Researcher: How does a binder hold a surface where charged side chains, which favor water, lie among greasy ones that favor burial? That is the problem at this largely helical site on the lysozyme inhibitor LprI-like N-terminal domain-containing protein from uncultured Sulfurovum sp. The binder is a nanobody, and both chains are numbered sequentially, without an antibody scheme.

The target is: MKKTITLCLALLLGTSIYALAEGGIECKEDGTQMEMNKCAYDDFLRADRELNHIYQALRRAKRENILYLRNLRKAQKAWLVYRDADLDAQFSCEGGDLRSCFGSMYGLSLNSAKAELTNQRIKILREQLEEANL

The starting nanobody is: QVQLVESGGGLVRTGGSLRLSCAASGSTYIIFGTKWYRQAPGLQREWIATILARGRPFYASSVEGRFTGSRENEETVYLYLNNLEPEDTAVYYCEVAFKGGPGSYWGQGTQVTVSS

Co-folded model of the target and the binder:
């Protein structure tokens, strides 16, 4: 069986030695590059959780408006596609070797950009939620 | 051909402030990320800050709250050094990664000297 992620994710996880149970990667802002990358990934995870929270709250506040709910779902799906496409554009790399194009800051930069885009969407939906609650 | 220039160092009294800049010249490359380092006499180079095109900045605990980095534009990054102490005396370097460019570039450094 092919391990389709072993070579690519070896950049982050697959090239890690077989870590002992106590040896996970933790976010340390003044740590190694891998520890800094974890900080940016955690930023994205927090933004993703908040986005899901706001999205569900908005659906609850608007639950009587079926047309709005249908259109909101369509908008959110389109936004997810847009976010990933925008990141692909920002991190375009002729020749396909991301390390050559972006150096050691690739993981940090990608996750930070993803968090920022997600936070921008949160702001938009929060404004709609606030209006719905007036 | 890309040249990376740090500037803004100088002599300042304890409690003073300086603004360092890290600028790319001779290029249309976009700065994607900047790391700041410093090296005091007789010591190893110390990472102090990372400034990204997007996302929050990162700081070493030794400078957090006193130093602030910002991206001025696609070609220039600043590091604001506030409430300087004699222990901040060092040569300050930036390491820059460009979108679409090979690897990372380093500048020549800029001297910061903090007197009592």
């Amino acid at each position: 069986m092919k391990k389709t992620i072993t070579l690519c994710l070896a950049l982050l996880l697959g090239t890690s030695i077989y870590a002992l149970a106590e040896g996970g990667i933790e976010c340390k802002e003044d740590g190694t590059q891998m520890e800094m990358n974890k900080c940016a990934y955690d930023d994205f995870l927090r933004a993703d959780r908040e986005l899901n929270h706001i999205y569900q709250a908005l659906r609850r506040a608007k639950r009587e408006n079926i047309l709005y709910l249908r259109n909101l779902r369509k908008a959110q799906k389109a936004w997810l596609v847009y976010r990933d496409a925008d990141l692909d554009a920002q991190f375009s790399c002729e020749g396909g070797d991301l390390r050559s194009c972006f150096g050691s800051m690739y993981g940090l930069s990608l996750n930070s950009a993803k968090a920022e885009l997600t936070n921008q969407r949160i702001k938009i939906l929060r404004e709609q939620l606030e209006e719905a609650n007036l | 051909q890309v040249q990376l220039v740090e500037s803004g160092g100088g002599l300042v009294r304890t409690g003073g402030s300086l603004r360092l800049s890290c600028a790319a010249s001779g290029s249309t490359y976009i700065i994607f990320g900047t790391k700041w380092y410093r090296q005091a006499p007789g010591l190893q180079r110390e990472w102090i800050a990372t400034i990204l095109a997007r996302g929050r900045p990162f700081y070493a605990s030794s400078v957090e709250g006193r130093f602030t980095g910002s991206r001025e534009n696609e070609e220039t990054v600043y590091l604001y050094l506030n409430n300087l102490e004699p222990e901040d005396t060092a040569v300050y370097y930036c390491e820059v990664a460009f979108k679409g460019g090979p690897g990372s570039y380093w500048g020549q450094g800029t001297q910061v000297t903090v007197s009592s």

Modeller: All structures and outcomes here are computed predictions, plausible but unconfirmed by measurement. Each round changes the template, meaning the best design so far. The starting nanobody has no reliable placement on the target.

Researcher: What does G100Y, in the CDR3 loop, do?

Modeller: It ranks about the same, so the template stays. With either glycine or tyrosine the binder's placement is uncertain, leaving no contacts to interpret.

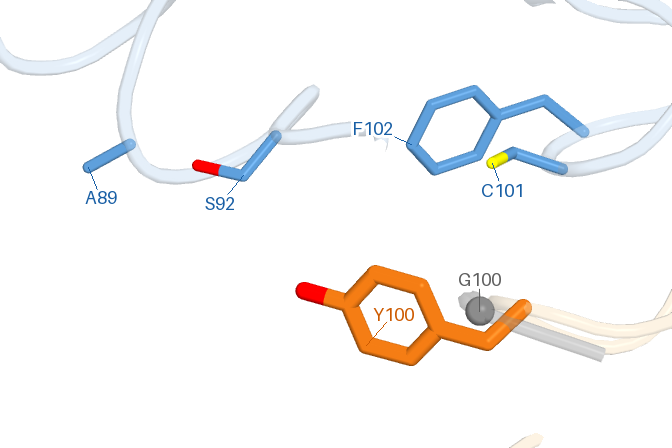
G100Y is shown with the old residue in gray, the new one in orange, and target Ala89, Ser92, Cys101 and Phe102 in blue. Dashes in these pictures mark polar contacts in a single prediction; the text goes by what most predictions agree on, which may be fewer bonds.

Researcher: What about F32Y/K99Q, in CDR1 and CDR3?

Modeller: The pair is predicted to improve binding, and this design becomes the template. A defined complex now emerges. Binder Tyr32 rests against target Phe91, Phe102 and Ser109 and hydrogen-bonds to the backbone of Phe102, while binder Gln99 bonds to the backbone of target Gln90. Neutral polar groups plausibly suit this exposed backbone, but neither change can be credited alone.

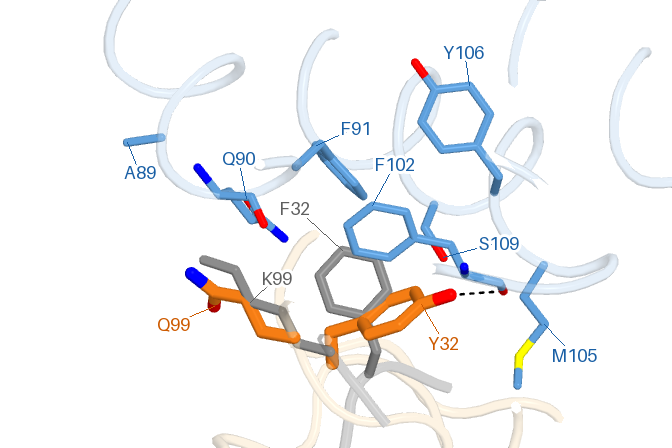
F32Y/K99Q is shown with target Gln90, Phe91, Phe102 and Ser109.

Researcher: How does L52I/F58M, in CDR2, fare?

Modeller: It ranks far lower and is dropped. In the template, binder Leu52 lies against target Leu108 and Ser109, and binder Phe58 against target Glu29, Cys39 and Leu108. The variant cannot be placed reliably. Both replacements remain hydrophobic, which suggests that shape matters, though either could be responsible.

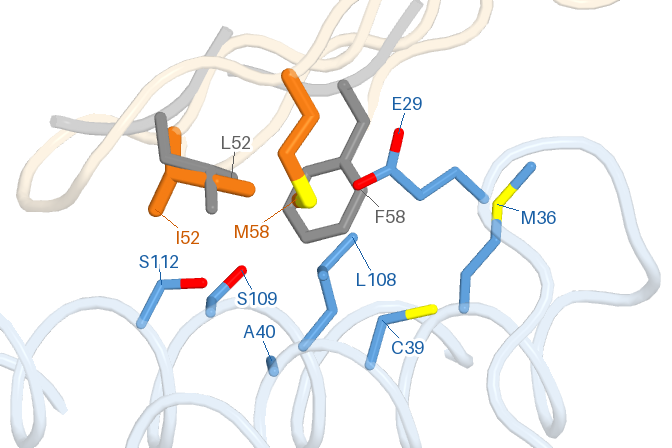
L52I/F58M is shown with target Glu29, Cys39, Leu108 and Ser109.

Researcher: And G101S, in CDR3?

Modeller: The predicted effect is strongly positive, and serine joins the template. Binder Gly101 only grazes target Cys101, whereas Ser101 makes a main-chain hydrogen bond with its backbone. Binder Tyr32 gains bonds to the backbone of target Gly103 and, through its own backbone, to target Ser109. Binder Lys35 meets target Met36, although binder Ser61 loses its bond to target Asp30. Serine is less flexible than glycine and may steady the loop in a useful shape.

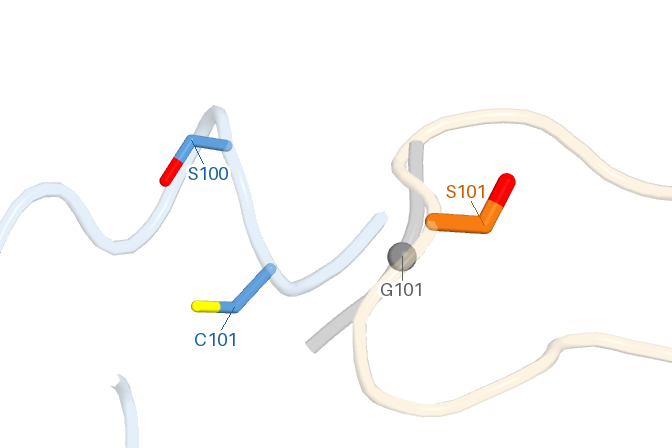
G101S is shown with target Ser100 and Cys101, the old binder overlaid on the new pose.

Researcher: What does G100Y do on this template?

Modeller: It is predicted to impair binding severely, so glycine stays. Binder Gly100 has a backbone hydrogen bond with target Cys101, which Tyr100 trades for contact with target Ser92. Binder Pro102 reaches target Ser100, but the contacts just gained by binder Tyr32 and Lys35 disappear. The bulky ring probably shifts the loop. In the first round, there may have been no settled interface to disturb.

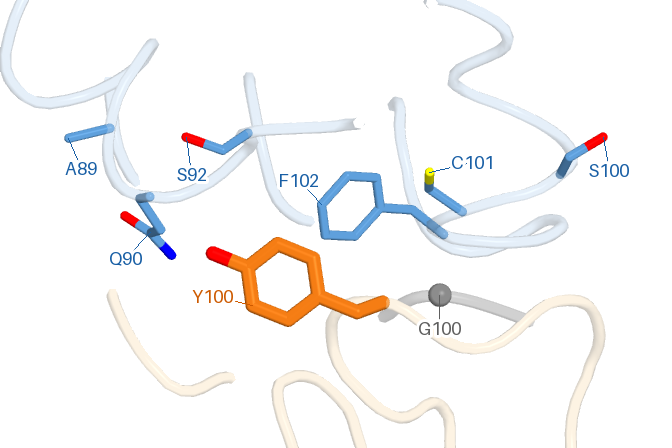
G100Y is shown with target Ser92, Ser100, Cys101 and Phe102.

Researcher: What happens with Y32L, in CDR1?

Modeller: The variant is predicted to bind much more weakly and is set aside. Binder Tyr32 contacts target Phe102, Met105 and Ser109, with hydrogen bonds to Gly103 and Ser109. Leucine touches target Phe91 and Ser109 without those bonds, and binder Lys35, Leu52 and Glu95 also lose contacts. Hydrophobicity alone seems a poor substitute for a long ring with a polar tip.

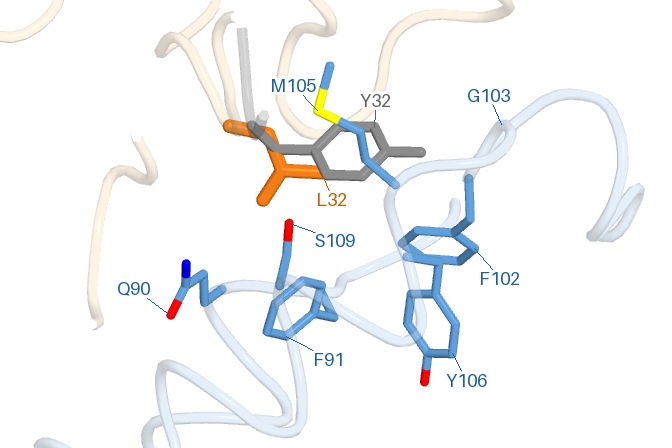
Y32L is shown with target Phe91, Phe102, Gly103, Met105 and Ser109.

Researcher: And R56I, in CDR2?

Modeller: That ranks far lower, and the template keeps arginine. Binder Arg56 forms salt bridges with target Glu29 and Asp43, while the isoleucine variant has no dependable docking position. A short, uncharged side chain cannot pair with those carboxylates, which likely explains the loss.

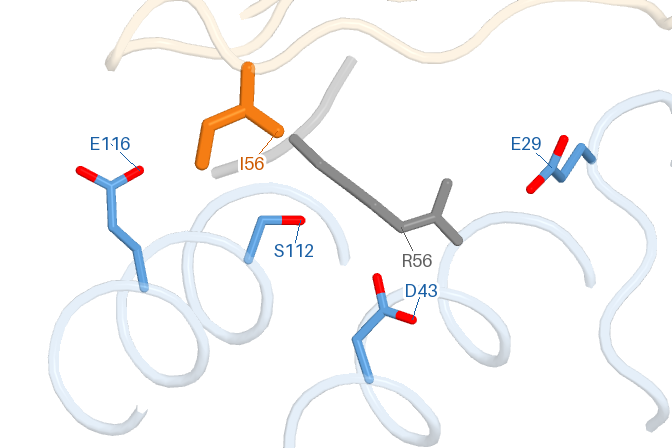
R56I is overlaid on the earlier design's pose, with target Glu29, Asp43, Ser112 and Glu116.

Researcher: How does G100D, in CDR3, compare with the template?

Modeller: Its predicted effect is strongly negative, so it is discarded. Binder Asp100 keeps the backbone bond to target Cys101, but binder Gln99 loses its bond to the backbone of target Ser92. That small difference does not readily explain so large a drop. The loop may need a conformation that glycine adopts most easily.

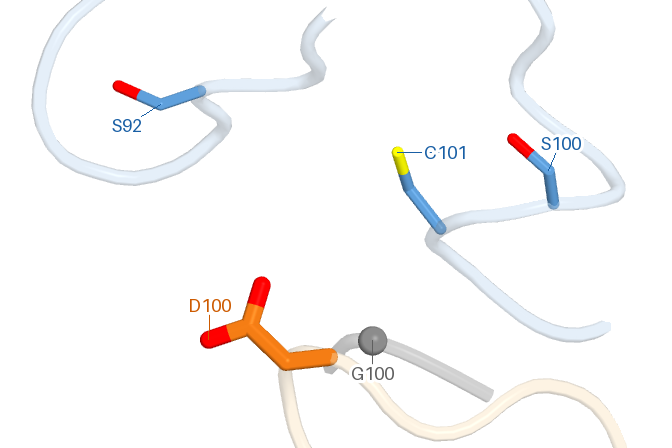
G100D is shown with target Ser92, Ser100 and Cys101.

Researcher: What follows from R54L, in CDR2?

Modeller: It is predicted to impair binding greatly and is not kept. Binder Arg54 makes a salt bridge with target Asp86, hydrogen-bonds to Gln90 and lies along Ala113 and Leu117. With leucine, no clear complex emerges. This patch appears to suit arginine's combination of a hydrocarbon stem and a charged end.

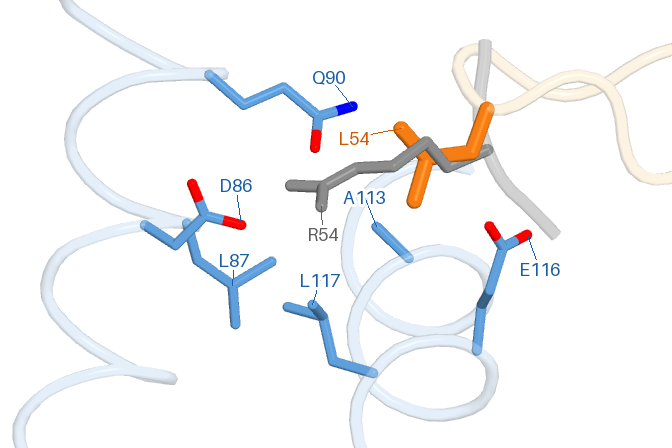
R54L is overlaid on the earlier design's pose, with target Asp86, Gln90, Ala113 and Leu117.

Researcher: What about L52F, in the same loop?

Modeller: The design ranks far lower, leaving the template unchanged. Binder Leu52 fits against target Leu108 and Ser109, but with phenylalanine the placement becomes uncertain. There may be too little room beside that helix for a rigid ring.

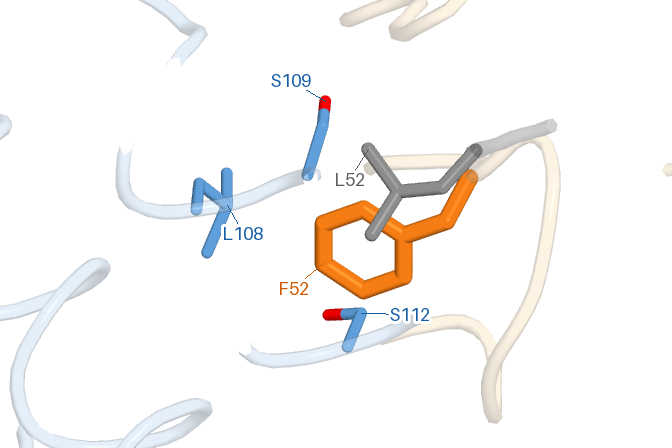
L52F is shown with target Leu108, Ser109 and Ser112.

Researcher: And T34W, in CDR1?

Modeller: This variant is predicted to bind far more weakly, so threonine remains. Binder Thr34 only brushes target Met105, yet tryptophan leaves the binder without a reliable position. Losing so faint a contact explains little; the large ring might instead disturb the nanobody's own packing.

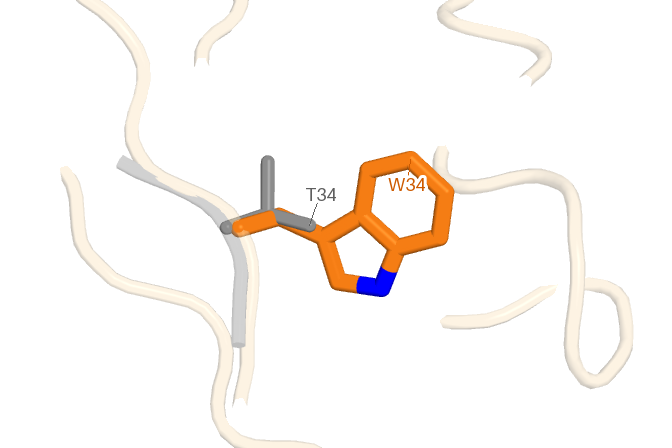
T34W is overlaid on the earlier design's pose, with no target residue near enough to draw.

Researcher: What does L52V do in CDR2?

Modeller: It is predicted to improve binding and enters the template. Binder Val52 keeps leucine's contacts with target Leu108 and Ser109 and adds Ser112. Binder Thr50 now meets target Leu108, and binder Arg54 gains a backbone bond with target Ala113. In exchange, binder Gly55 loses its bond to target Glu116, and binder Phe58 leaves target Leu108. The smaller side chain may let CDR2 settle closer to the helix, which also fits the results with the larger phenylalanine and, less directly, isoleucine.

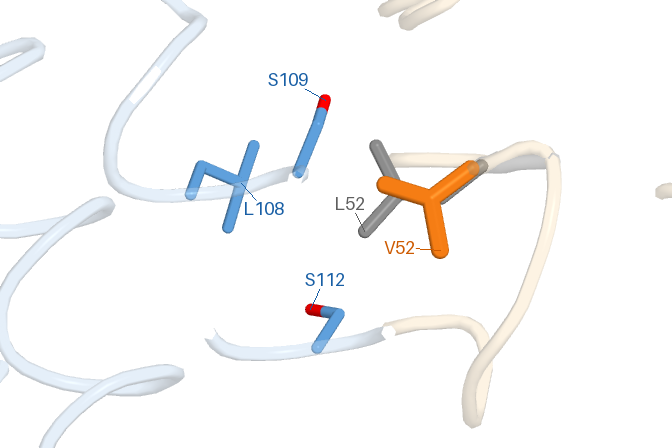
L52V is shown with target Leu108, Ser109 and Ser112.

Researcher: How does T34W/Q99L, spanning CDR1 and CDR3, fare?

Modeller: The predicted effect is sharply negative, and neither change is kept. Binder Trp34, like threonine, hardly reaches target Met105. Binder Leu99 contacts target Phe91 and Phe102 but lacks glutamine's bonds to the backbone of target Gln90 and Ser92. Elsewhere, binder Phe58 and Ser61 gain contacts while Lys35 and Trp47 lose some. The missing bonds may matter, but T34W alone ranks far lower on the previous template, so leucine's share is unclear.

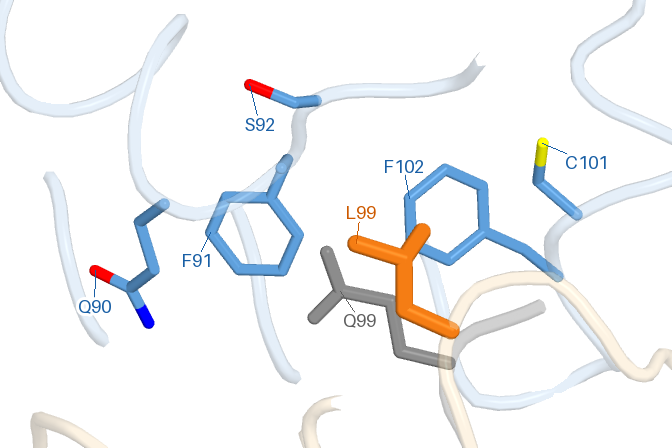
Q99L is shown with target Gln90, Phe91, Ser92 and Phe102.

Researcher: What about Y32I, in CDR1?

Modeller: It ranks much lower, so tyrosine stays. Binder Ile32 still touches target Phe91 and Phe102 and bonds through its backbone to Ser109. However, it loses tyrosine's packing against target Met105 and Ser109 and the bond to Gly103. Binder Arg54 also loses its backbone bond to target Ala113. As with leucine, an aliphatic side chain seems to do only part of tyrosine's job.

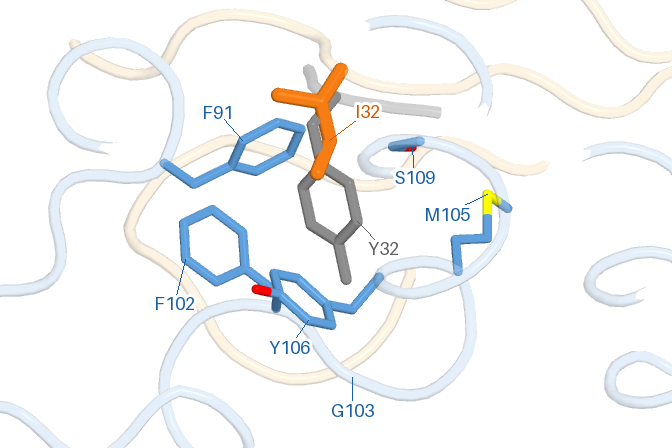
Y32I is shown with target Phe91, Phe102, Gly103, Met105 and Ser109.

Researcher: What does R56I do with binder Val52 in place?

Modeller: Again it is predicted to impair binding severely and is dropped. Binder Arg56 now lies near the like-charged target Arg46, but still pairs with target Glu29 and Asp43. Isoleucine gives no trustworthy placement, suggesting that the salt bridges outweigh any repulsion.

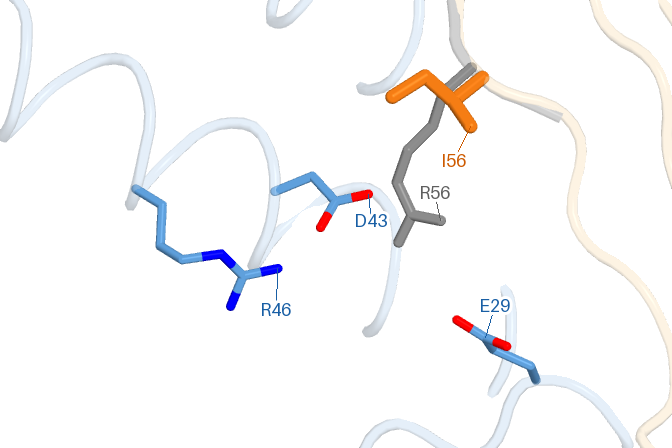
R56I is shown with target Glu29, Asp43 and Arg46.

Researcher: And G33T/Y59K, in CDR1 and CDR2?

Modeller: The ranking is essentially unchanged, and the template stands. Binder Gly33 skims target Met105 and Ser109, whereas Thr33 sits against Met105; meanwhile, binder Val52 loses contact with target Ser109. Binder position 59 scarcely meets target Glu29 as either tyrosine or lysine. The changes may each matter little, or they may offset each other.

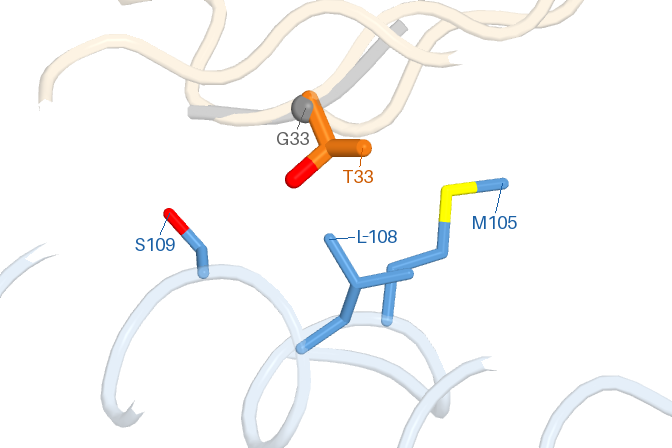
G33T is shown with target Met105, Leu108 and Ser109.

Researcher: Which design ranks highest overall?

Modeller: The one carrying F32Y/L52V/K99Q/G101S. It ranks far higher than the start, and its interface is predicted with confidence.

Its sequence is: QVQLVESGGGLVRTGGSLRLSCAASGSTYIIYGTKWYRQAPGLQREWIATIVARGRPFYASSVEGRFTGSRENEETVYLYLNNLEPEDTAVYYCEVAFQGSPGSYWGQGTQVTVSS

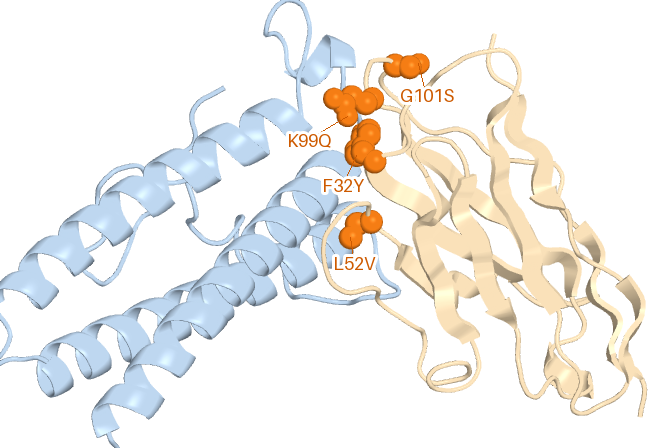
The whole final complex is shown with the target in pale blue, the binder in pale orange and side chains that differ from the start as orange spheres.

Researcher: What does this target want from a binder?

Modeller: The predictions favor close packing combined with hydrogen bonds to the target's backbone. At binder position 32 they favor tyrosine, which lies among target Phe91, Phe102 and Met105 while bonding to Gly103. In CDR3 they favor Gly100 and Ser101 for backbone pairing with target Cys101. Binder Gln99 suits the backbone of target Gln90 and Ser92, though no round isolates its contribution.

In CDR2, they favor arginine at 54 for target Asp86, arginine at 56 for target Glu29 and Asp43, and a compact valine at 52 against target Leu108, Ser109 and Ser112. Binder Lys35, Trp47, Phe58, Glu95 and Ala97 supply surrounding contacts, notably with target Met36, Cys39 and Met105, but their individual importance is untested.

The predictions argue against replacing either arginine with a hydrophobic residue, and against an aliphatic side chain at binder position 32, tryptophan at 34, a bulky ring at 52, or tyrosine or aspartate at 100.